# Substitutions in a minibinder against a Streptomyces STAS domain-containing protein

The target was a STAS domain-containing protein from Streptomyces.

Target sequence: MSVEAEVTVTVVDDVRIVRVAGDYDAEGAETLAHALALPAETGTSGTVVDLAKVTFADSSFLHTLLAAQYRHQTSGIPLVLAEVTPVLQRLLELTDVARAFTVAQTVPTATETVHARKSSTRRQ

Starting binder sequence: SSEEAEEFIDELFRAADRALERFARSPPEEEEAVERIFEILISVLEEAANDPDIPESRKEIIRRRLRKLKEALEKVKKRRERRRRRRRRRR

Predicted complex (target, then binder):
């Protein structure tokens, strides 16, 4: 069974939840980049990328995540990766960029992390 | 924020330095994969170097670090090419 790249966006508690499913190549990476773009129309407190359903990811997928992380950092908007699969975890370790991301095990925990970081940013 | 963005940029440069060390030692079959890592990291760092929302003084620091990284990468590439040519000639 082939799984086409699918990106869905929902908003929970003013956090944009971007669910990523399927196999990602350059076309899928472009769709994901668009979904992660800033400024967001809704869910402006931050972004959670739900990676639970990613079945294949390559270098263009990683590039999209790193570019999105950079833009979020410059905008003061938290971005948290959730549900990182063993396949993607291995990619992050091989490329040695895991530390460039904030990671949570679950989407609810990631959402809490977004809110915690937003509160810290406000005090600064 | 500016501080968070700077920390991210520093982390990417550290990742690139570590990747360069691995590239210098990698076997030929891994060469393409390691080169793609550099292409990704450099591409993101170049976006930062051209970002109008970052102060020019900080962009100049990024540009200087990128030049040094690219020079180091070129030195490693030349060393790997010379090693490959020597193996072919020794036959």
């Amino acid at each position: 069974m082939s799984v086409e790249a699918e990106v869905t966006v929902t908003v929970v508690d003013d956090v944009r939840i971007v669910r990523v499913a399927g196999d990602y190549d350059a076309e899928g990476a472009e769709t994901l980049a668009h979904a992660l773009a800033l400024p967001a129309e809704t869910g402006t407190s931050g972004t959670v990328v739900d990676l639970a359903k990613v079945t294949f990811a390559d270098s263009s997928f990683l590039h999209t995540l790193l570019a999105a992380q950079y833009r979020h950092q410059t905008s003061g908007i938290p971005l948290v990766l959730a549900e990182v699969t063993p396949v993607l975890q291995r990619l992050l370790e091989l490329t040695d960029v895991a530390r460039a991301f904030t990671v949570a095990q679950t989407v609810p925990t990631a959402t809490e992390t977004v809110h915690a970081r937003k509160s810290s940013t406000r005090r600064q | 924020s500016s501080e968070e963005a700077e920390e991210f940029i520093d982390e990417l440069f550290r990742a690139a330095d570590r990747a360069l060390e691995r590239f210098a030692r990698s076997p030929p079959e891994e060469e393409e994969a390691v080169e793609r890592i550099f292409e990704i990291l450099i591409s993101v760092l170049e976006e930062a170097a051209n970002d109008p929302d970052i102060p020019e003084s900080r962009k100049e620091i990024i540009r200087r670090r990128l030049r040094k990284l690219k020079e180091a990468l070129e030195k490693v590439k030349k060393r790997r090419e010379r090693r490959r040519r020597r193996r072919r000639r020794r036959r």

All target–binder structures described here were computed, so every binding outcome is a prediction rather than a measurement.

1. Ile37Leu/Asp53Gln was predicted to strengthen binding relative to the starting design. In the binder's second helix, Leu37 rested against target Thr95 just as isoleucine had, while loop position 53 had no stable target contact before or after. Leucine branches farther from the backbone and generally suits a helix better, which may have helped, but the contacts did not reveal which substitution mattered. Both were kept, and this candidate became the baseline.

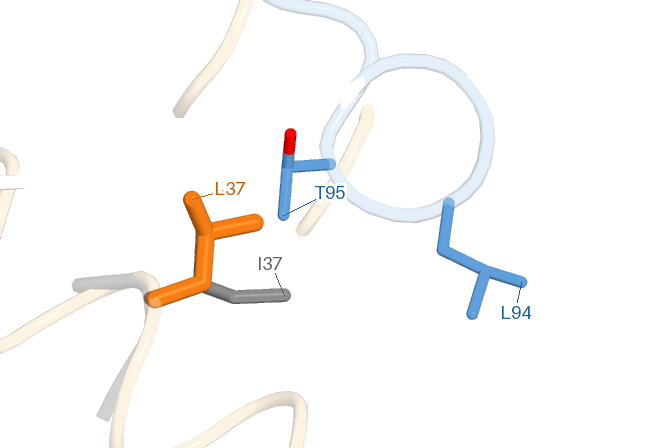
Ile37Leu beside target Leu94 and Thr95, with the old side chain in gray, the new one in orange and target residues in blue. Dashes in these pictures mark polar contacts in a single prediction; some don't hold up in repeat predictions, and the text doesn't count them.

2. Ser1Glu/Ile40Met/Leu41Phe reduced predicted binding. The binder's first residue lost its backbone hydrogen bond to target Gln73 and its contact with Gln124. In the second helix, Met40 reached target Leu66 instead of Ser59, and the larger Phe41 met target Val97. Binder Arg36 also came away from Ser59. The added hydrophobic bulk may have shifted how this helix sat, and the baseline was retained.

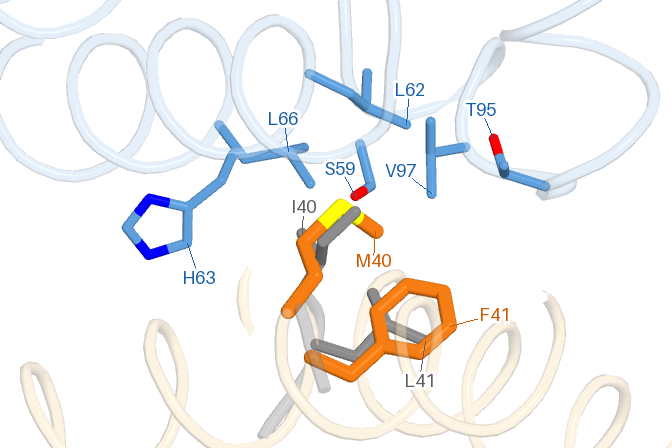
Ile40Met/Leu41Phe with target Ser59, Leu62, His63, Leu66, Thr95 and Val97.

3. With Ser26Ala/Asp51Asn/Ala72Gly, the modelled interface improved. Binder loop residue Asn51 kept the hydrogen bond that aspartate had made to target Tyr70, although it no longer packed against that residue. The bond evidently did not need a negative charge. Binder positions 26, in a loop, and 72, in the third helix, made no lasting target contact, so the source of the gain was unclear. All three substitutions passed into the new baseline.

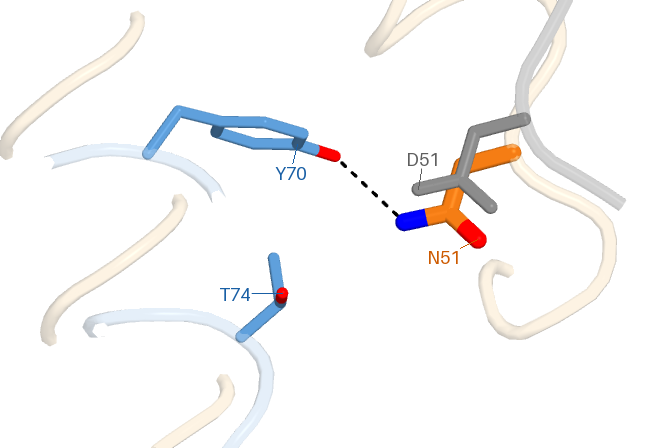
Asp51Asn near target Tyr70 and Thr74.

4. Ala5Leu/Arg14Asp/Arg36Ala was predicted to be harmful and was dropped. In the binder's first helix, Leu5 lay against target Tyr70 and Thr74, where alanine had met Gln73 and Thr74. Binder Ile9 lost Tyr70, and Ser1 lost its bond to Gln73. Shortening binder Arg36, in the second helix, left only a glancing contact with target Ser59, while position 14 reversed its charge without engaging the target. Any of the three substitutions could have contributed.

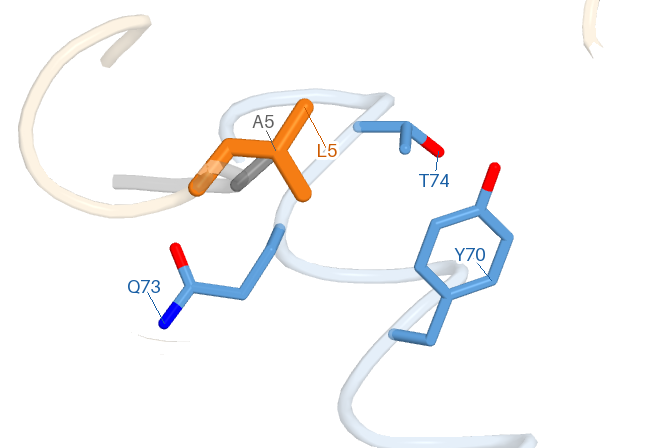
Ala5Leu alongside target Tyr70, Gln73 and Thr74.

5. Predicted binding was reduced by Glu3Tyr/Glu4Asp/Arg36Ala, so the baseline stood. The two first-helix glutamates had only brushed the target. Tyr3 found no stable partner, the shorter Asp4 merely grazed target Gln73, and binder Ser1 lost its bond to that residue. Ala36 again scarcely reached target Ser59. Its presence in two weaker candidates suggested that the long arginine was useful, although neither tested it alone.

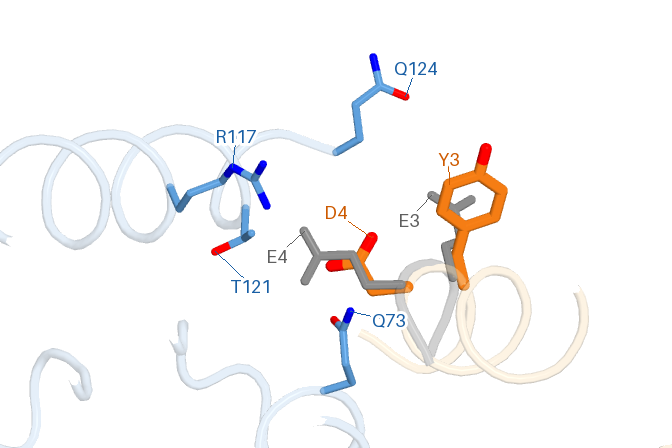
Glu3Tyr/Glu4Asp with target Gln73, Arg117, Thr121 and Gln124.

6. Arg36Tyr/Leu41Val/Glu47Pro made the modelled interface deteriorate sharply and was discarded. Binder Glu47, in the second helix, had lain against target Tyr70 and Arg71 and formed a salt bridge with the arginine. Proline did neither. Lacking a backbone amide hydrogen, it may also have distorted the helix, consistent with neighbouring Ala48 losing Tyr70. Tyr36 still met target Ser59, while the smaller Val41 gave up faint contacts with target Leu66 and Val97.

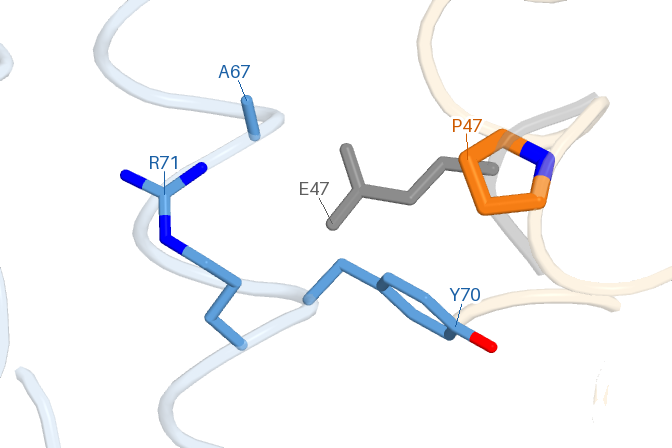
Glu47Pro beside target Ala67, Tyr70 and Arg71.

7. Glu4Gln/Ala5Asp/Arg36Lys was predicted to weaken binding. Binder Gln4 gained a backbone hydrogen bond with target Gln73 as Ser1 lost its own. Asp5 only skimmed target Gln73 and Thr74, perhaps because a carboxylate is harder to shield from water than alanine's methyl group. Lys36 preserved the positive charge but hardly reached target Ser59, hinting that arginine's shape mattered too. The baseline stayed in place.

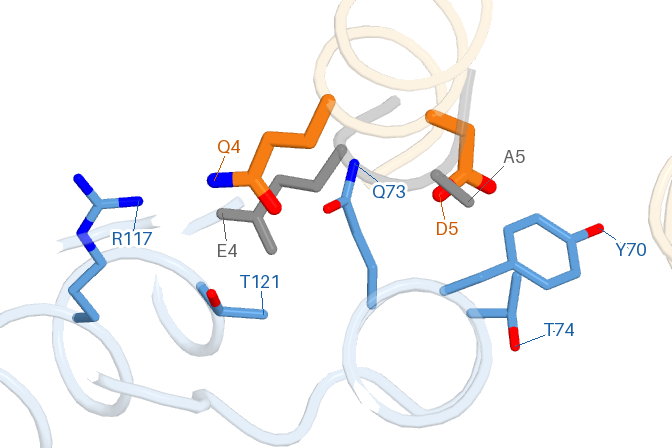
Glu4Gln/Ala5Asp with target Tyr70, Gln73, Thr74, Arg117 and Thr121.

8. Ala15Ile/Ile61Glu left predicted binding essentially unchanged. In the binder's first helix, Ala15 had been just within reach of target Thr95, Asp96 and Val97, and the larger isoleucine settled against the latter two. Position 61, in the third helix, had no stable target contact in either form. Closer packing thus brought no net gain in this pairing, and the candidate was not adopted.

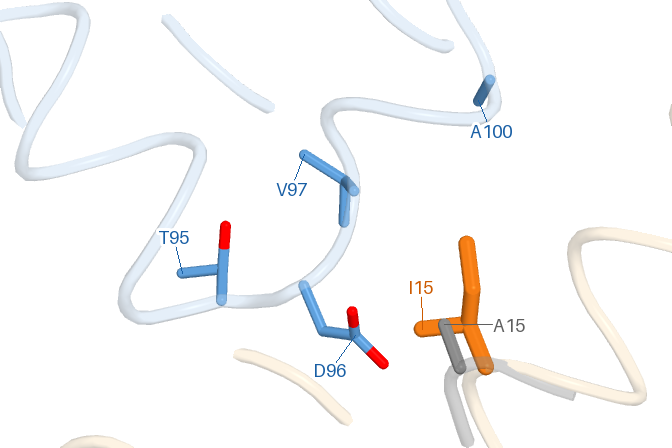
Ala15Ile facing target Thr95, Asp96, Val97 and Ala100.

9. Ala5Asp/Ala15Val/Asn51Phe was predicted to be very harmful and was set aside. The binder could not be placed reliably on the target, so its new contacts were unknown. In the baseline, binder Ala5 had sat against target Gln73 and Thr74, Ala15 had lain near target Val97, and Asn51 had hydrogen-bonded to target Tyr70. Adding charge at position 5 and removing the polar side chain at 51 were both plausible costs.

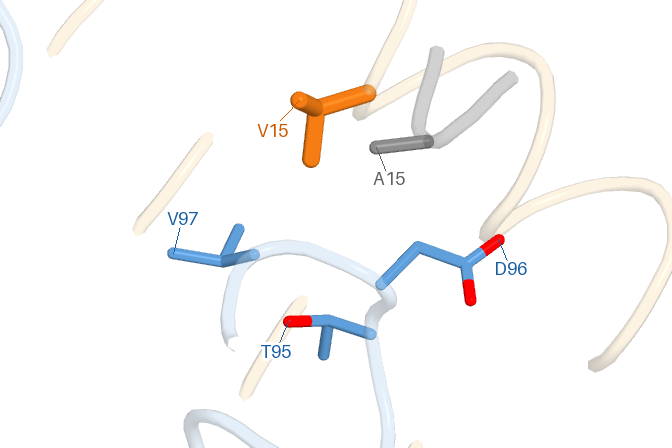
Ala15Val with target Thr95, Asp96 and Val97.

10. Glu4His/Ile40His/Glu47Phe greatly reduced predicted binding, leaving the baseline as it was. New hydrogen bonds did form, from binder His4 to the backbone of target Gln73 and from His40 to target Ser59 and His63. However, Phe47 lay against target Tyr70 and Arg71 without the salt bridge, and binder Ala5 lost its packing. The added bonds apparently could not repay the loss of the charge pair, of hydrophobic Ile40, or of both.

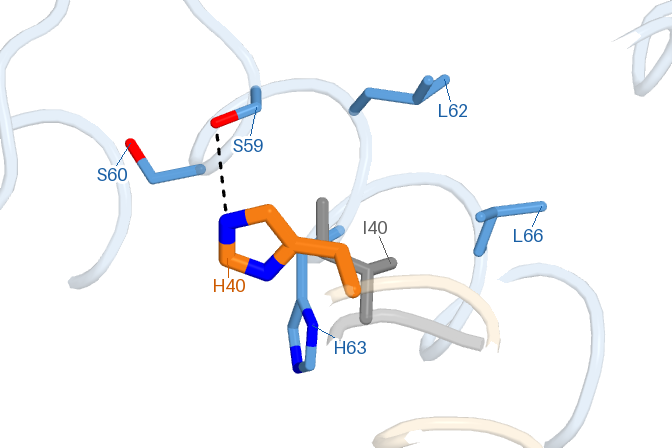
Ile40His among target Ser59, Ser60, Leu62, His63 and Leu66.

11. The modelled interface deteriorated with Glu60Arg/Ile61Glu, which was not kept. Neither third-helix position had a stable target contact before or after, and an added contact between binder Ile40 and target Leu62 did not explain the result. An indirect effect on the binder's fold or charge distribution was possible. Ile61Glu had been tolerated in candidate 8, which pointed tentatively to Glu60Arg or to the combination.

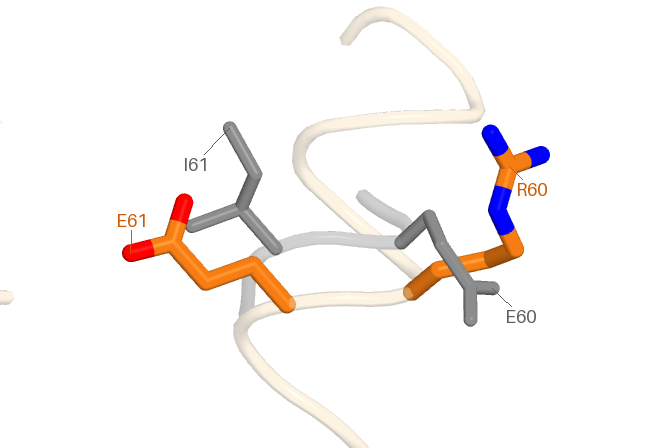
Glu60Arg/Ile61Glu in the binder, with no target residue near enough to be drawn.

12. Ala5Leu/Pro27Arg was predicted to be harmless but no better, and the baseline was retained. Binder loop position 27 remained without a target partner. As in candidate 4, Leu5 met target Tyr70 and Thr74, while binder Ser1 lost Gln73 and Ile9 lost Tyr70. Binder Glu47 also stopped packing against target Arg71. These contacts therefore looked dispensable or replaceable, making Arg14Asp or Arg36Ala the likelier cause of candidate 4's decline.

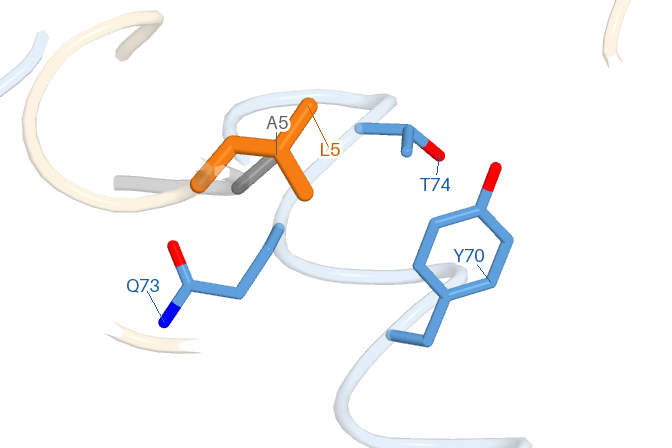
Ala5Leu next to target Tyr70, Gln73 and Thr74.

13. Ala15Gly/Arg18Ile/Arg22Tyr was predicted to weaken binding severely and was rejected. No trustworthy bound arrangement emerged. In the baseline's first helix, Arg18 had packed against target Asp96 and formed a salt bridge with it, while Arg22 lightly touched the same area. Removing both positive charges probably left this acidic target loop residue poorly matched, and flexible glycine may have loosened the binder's helix as well.

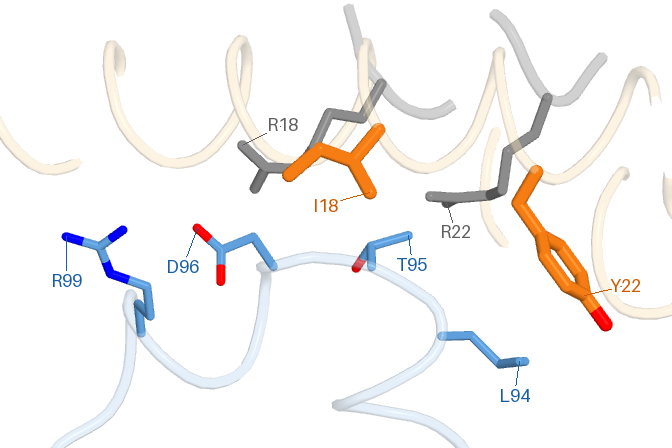
Arg18Ile/Arg22Tyr with target Leu94, Thr95, Asp96 and Arg99.

14. With Arg22Asn/Asn51Leu/Ile54Tyr, predicted binding was much reduced, and the baseline held. The binder's position became uncertain, leaving only the old contacts as a guide. Leucine's side chain could not reproduce the hydrogen bond from binder Asn51 to target Tyr70, and Tyr54 added bulk to a loop that had just grazed that residue. Asn22 meanwhile removed a positive charge near target Asp96. Their effects could not be separated.

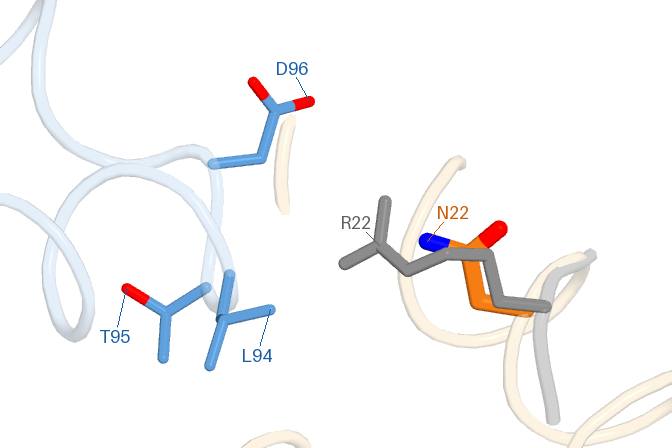
Arg22Asn near target Leu94, Thr95 and Asp96, with the candidate superimposed on the baseline's pose.

15. Glu4Leu/Glu11Ser/Glu47Arg was predicted to be strongly harmful and went no further. The complex could not be modelled with confidence. Binder Glu4 had been marginal, but Glu11, in the first helix, had formed a salt bridge with target Arg99, as Glu47 had with target Arg71. Serine removed one negative charge and arginine reversed the other, plausibly turning attraction to Arg71 into repulsion.

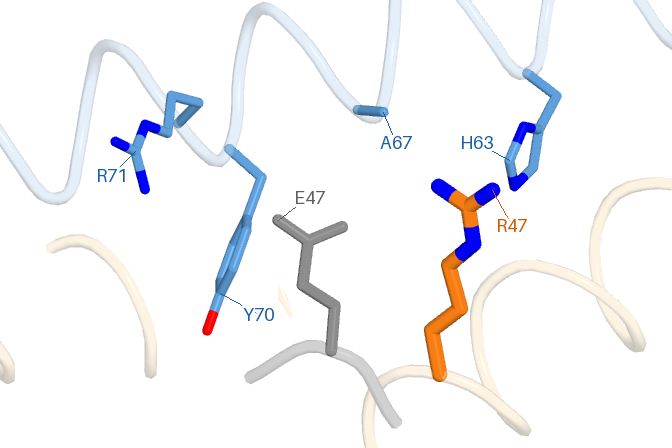
Glu47Arg with target His63, Ala67, Tyr70 and Arg71.

16. Glu11Asp/Ala15Tyr caused a large reduction in predicted binding and was not carried forward. Without a dependable model of the complex, the explanation remained tentative. Asp11 kept the binder's charge but, being one carbon shorter, may have fallen short of target Arg99. Alternatively, tyrosine may have been too large for the space beside target Asp96 and Val97, which had accommodated isoleucine in candidate 8.

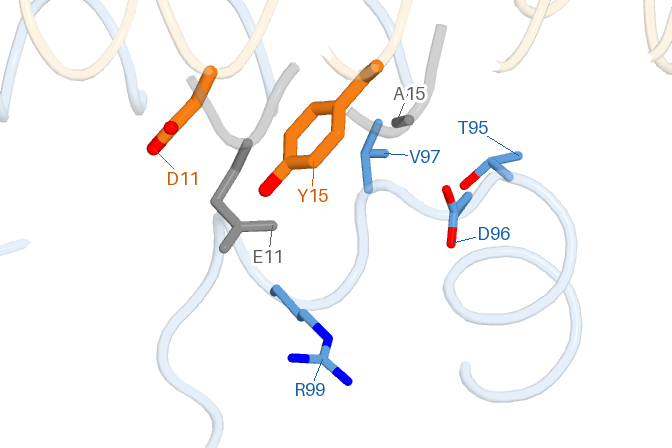
Glu11Asp/Ala15Tyr with target Thr95, Asp96, Val97 and Arg99.

17. After Arg36Ala/Val44Ile/Asn50Glu, the modelled interface deteriorated markedly, so the baseline remained. In the binder's second helix, Val44 had rested on target Leu66, and isoleucine also reached His63, Ala67 and Tyr70. Ala36 lost target Ser59, Glu47 stopped packing against target Arg71, and position 50 still had no stable partner. The wider reach of Ile44 might have reflected crowding, though its effect could not be separated from those of the other substitutions.

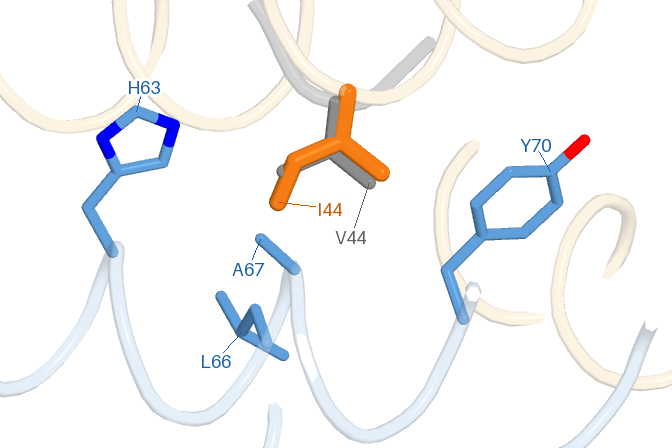
Val44Ile among target His63, Leu66, Ala67 and Tyr70.

18. Phe8Leu/Glu47Gln was predicted to weaken binding greatly and was also left behind. It yielded no reliable placement on the target. In the baseline's first helix, Phe8 had spanned target Leu66, Gln69, Tyr70 and Ala100, a surface that the smaller leucine would probably cover less well. Gln47 resembled glutamate in size but lacked the charge for a salt bridge with target Arg71. Either seemingly conservative substitution could have been costly.

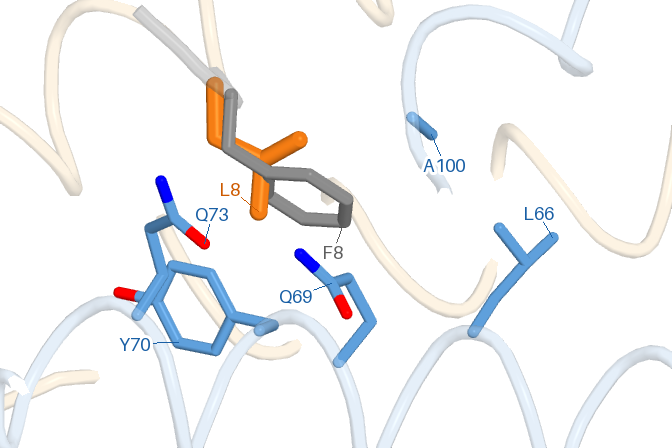
Phe8Leu with target Leu66, Gln69, Tyr70, Gln73 and Ala100.

The best design overall was candidate 3, which carried Ser26Ala/Ile37Leu/Asp51Asn/Asp53Gln/Ala72Gly. Its predicted binding was improved over the start, and its interface was modelled with confidence.

Final binder sequence: SSEEAEEFIDELFRAADRALERFARAPPEEEEAVERLFEILISVLEEAANNPQIPESRKEIIRRRLRKLKEGLEKVKKRRERRRRRRRRRR

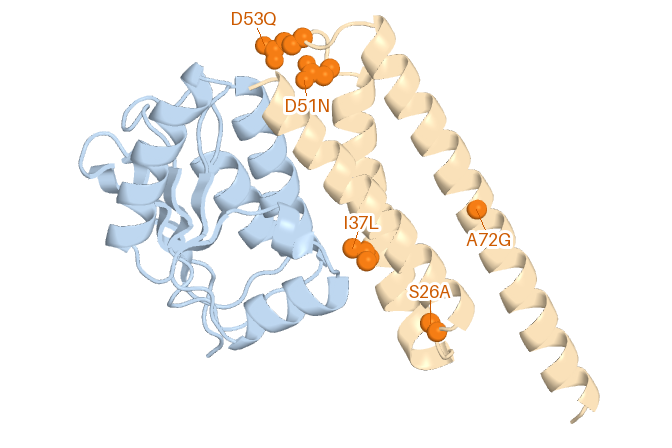
The whole final complex, with the target in pale blue, the binder in pale orange and side chains that differ from the start as orange spheres.

The predictions favored a binder whose first two helices presented a fitted hydrophobic face. Aromatic Phe8 covered the target surface around Leu66, Tyr70 and Ala100. Medium-sized aliphatic side chains completed that face, with binder Ile9 on target Tyr70, Leu37 on Thr95, Ile40 on Ser59 and His63, and Val44 on Leu66. Small binder residues Ala5 and Ala48 added packing, while polar Ser43 and Asn51 hydrogen-bonded to target His63 and Tyr70, respectively.

Around this face, the predictions favored complementary charges: binder Glu11 opposite target Arg99, Glu47 opposite Arg71, and Arg18 opposite Asp96. Every candidate that replaced one of these binder residues fared far worse, and all that replaced Arg36, beside target Ser59, also declined, although each carried other substitutions. The changes to avoid therefore appeared to be neutralizing, shortening or reversing those charged side chains, shrinking Phe8, putting proline or glycine into the contacting helices, and making position 51 hydrophobic. Leucine at binder position 5 and isoleucine at 15 could be tolerated, whereas aspartate at 5 and tyrosine at 15 appeared only in poorer candidates. Extra contacts alone did not ensure stronger predicted binding, which came with modest substitutions that left the hydrophobic face and these charge pairs in place.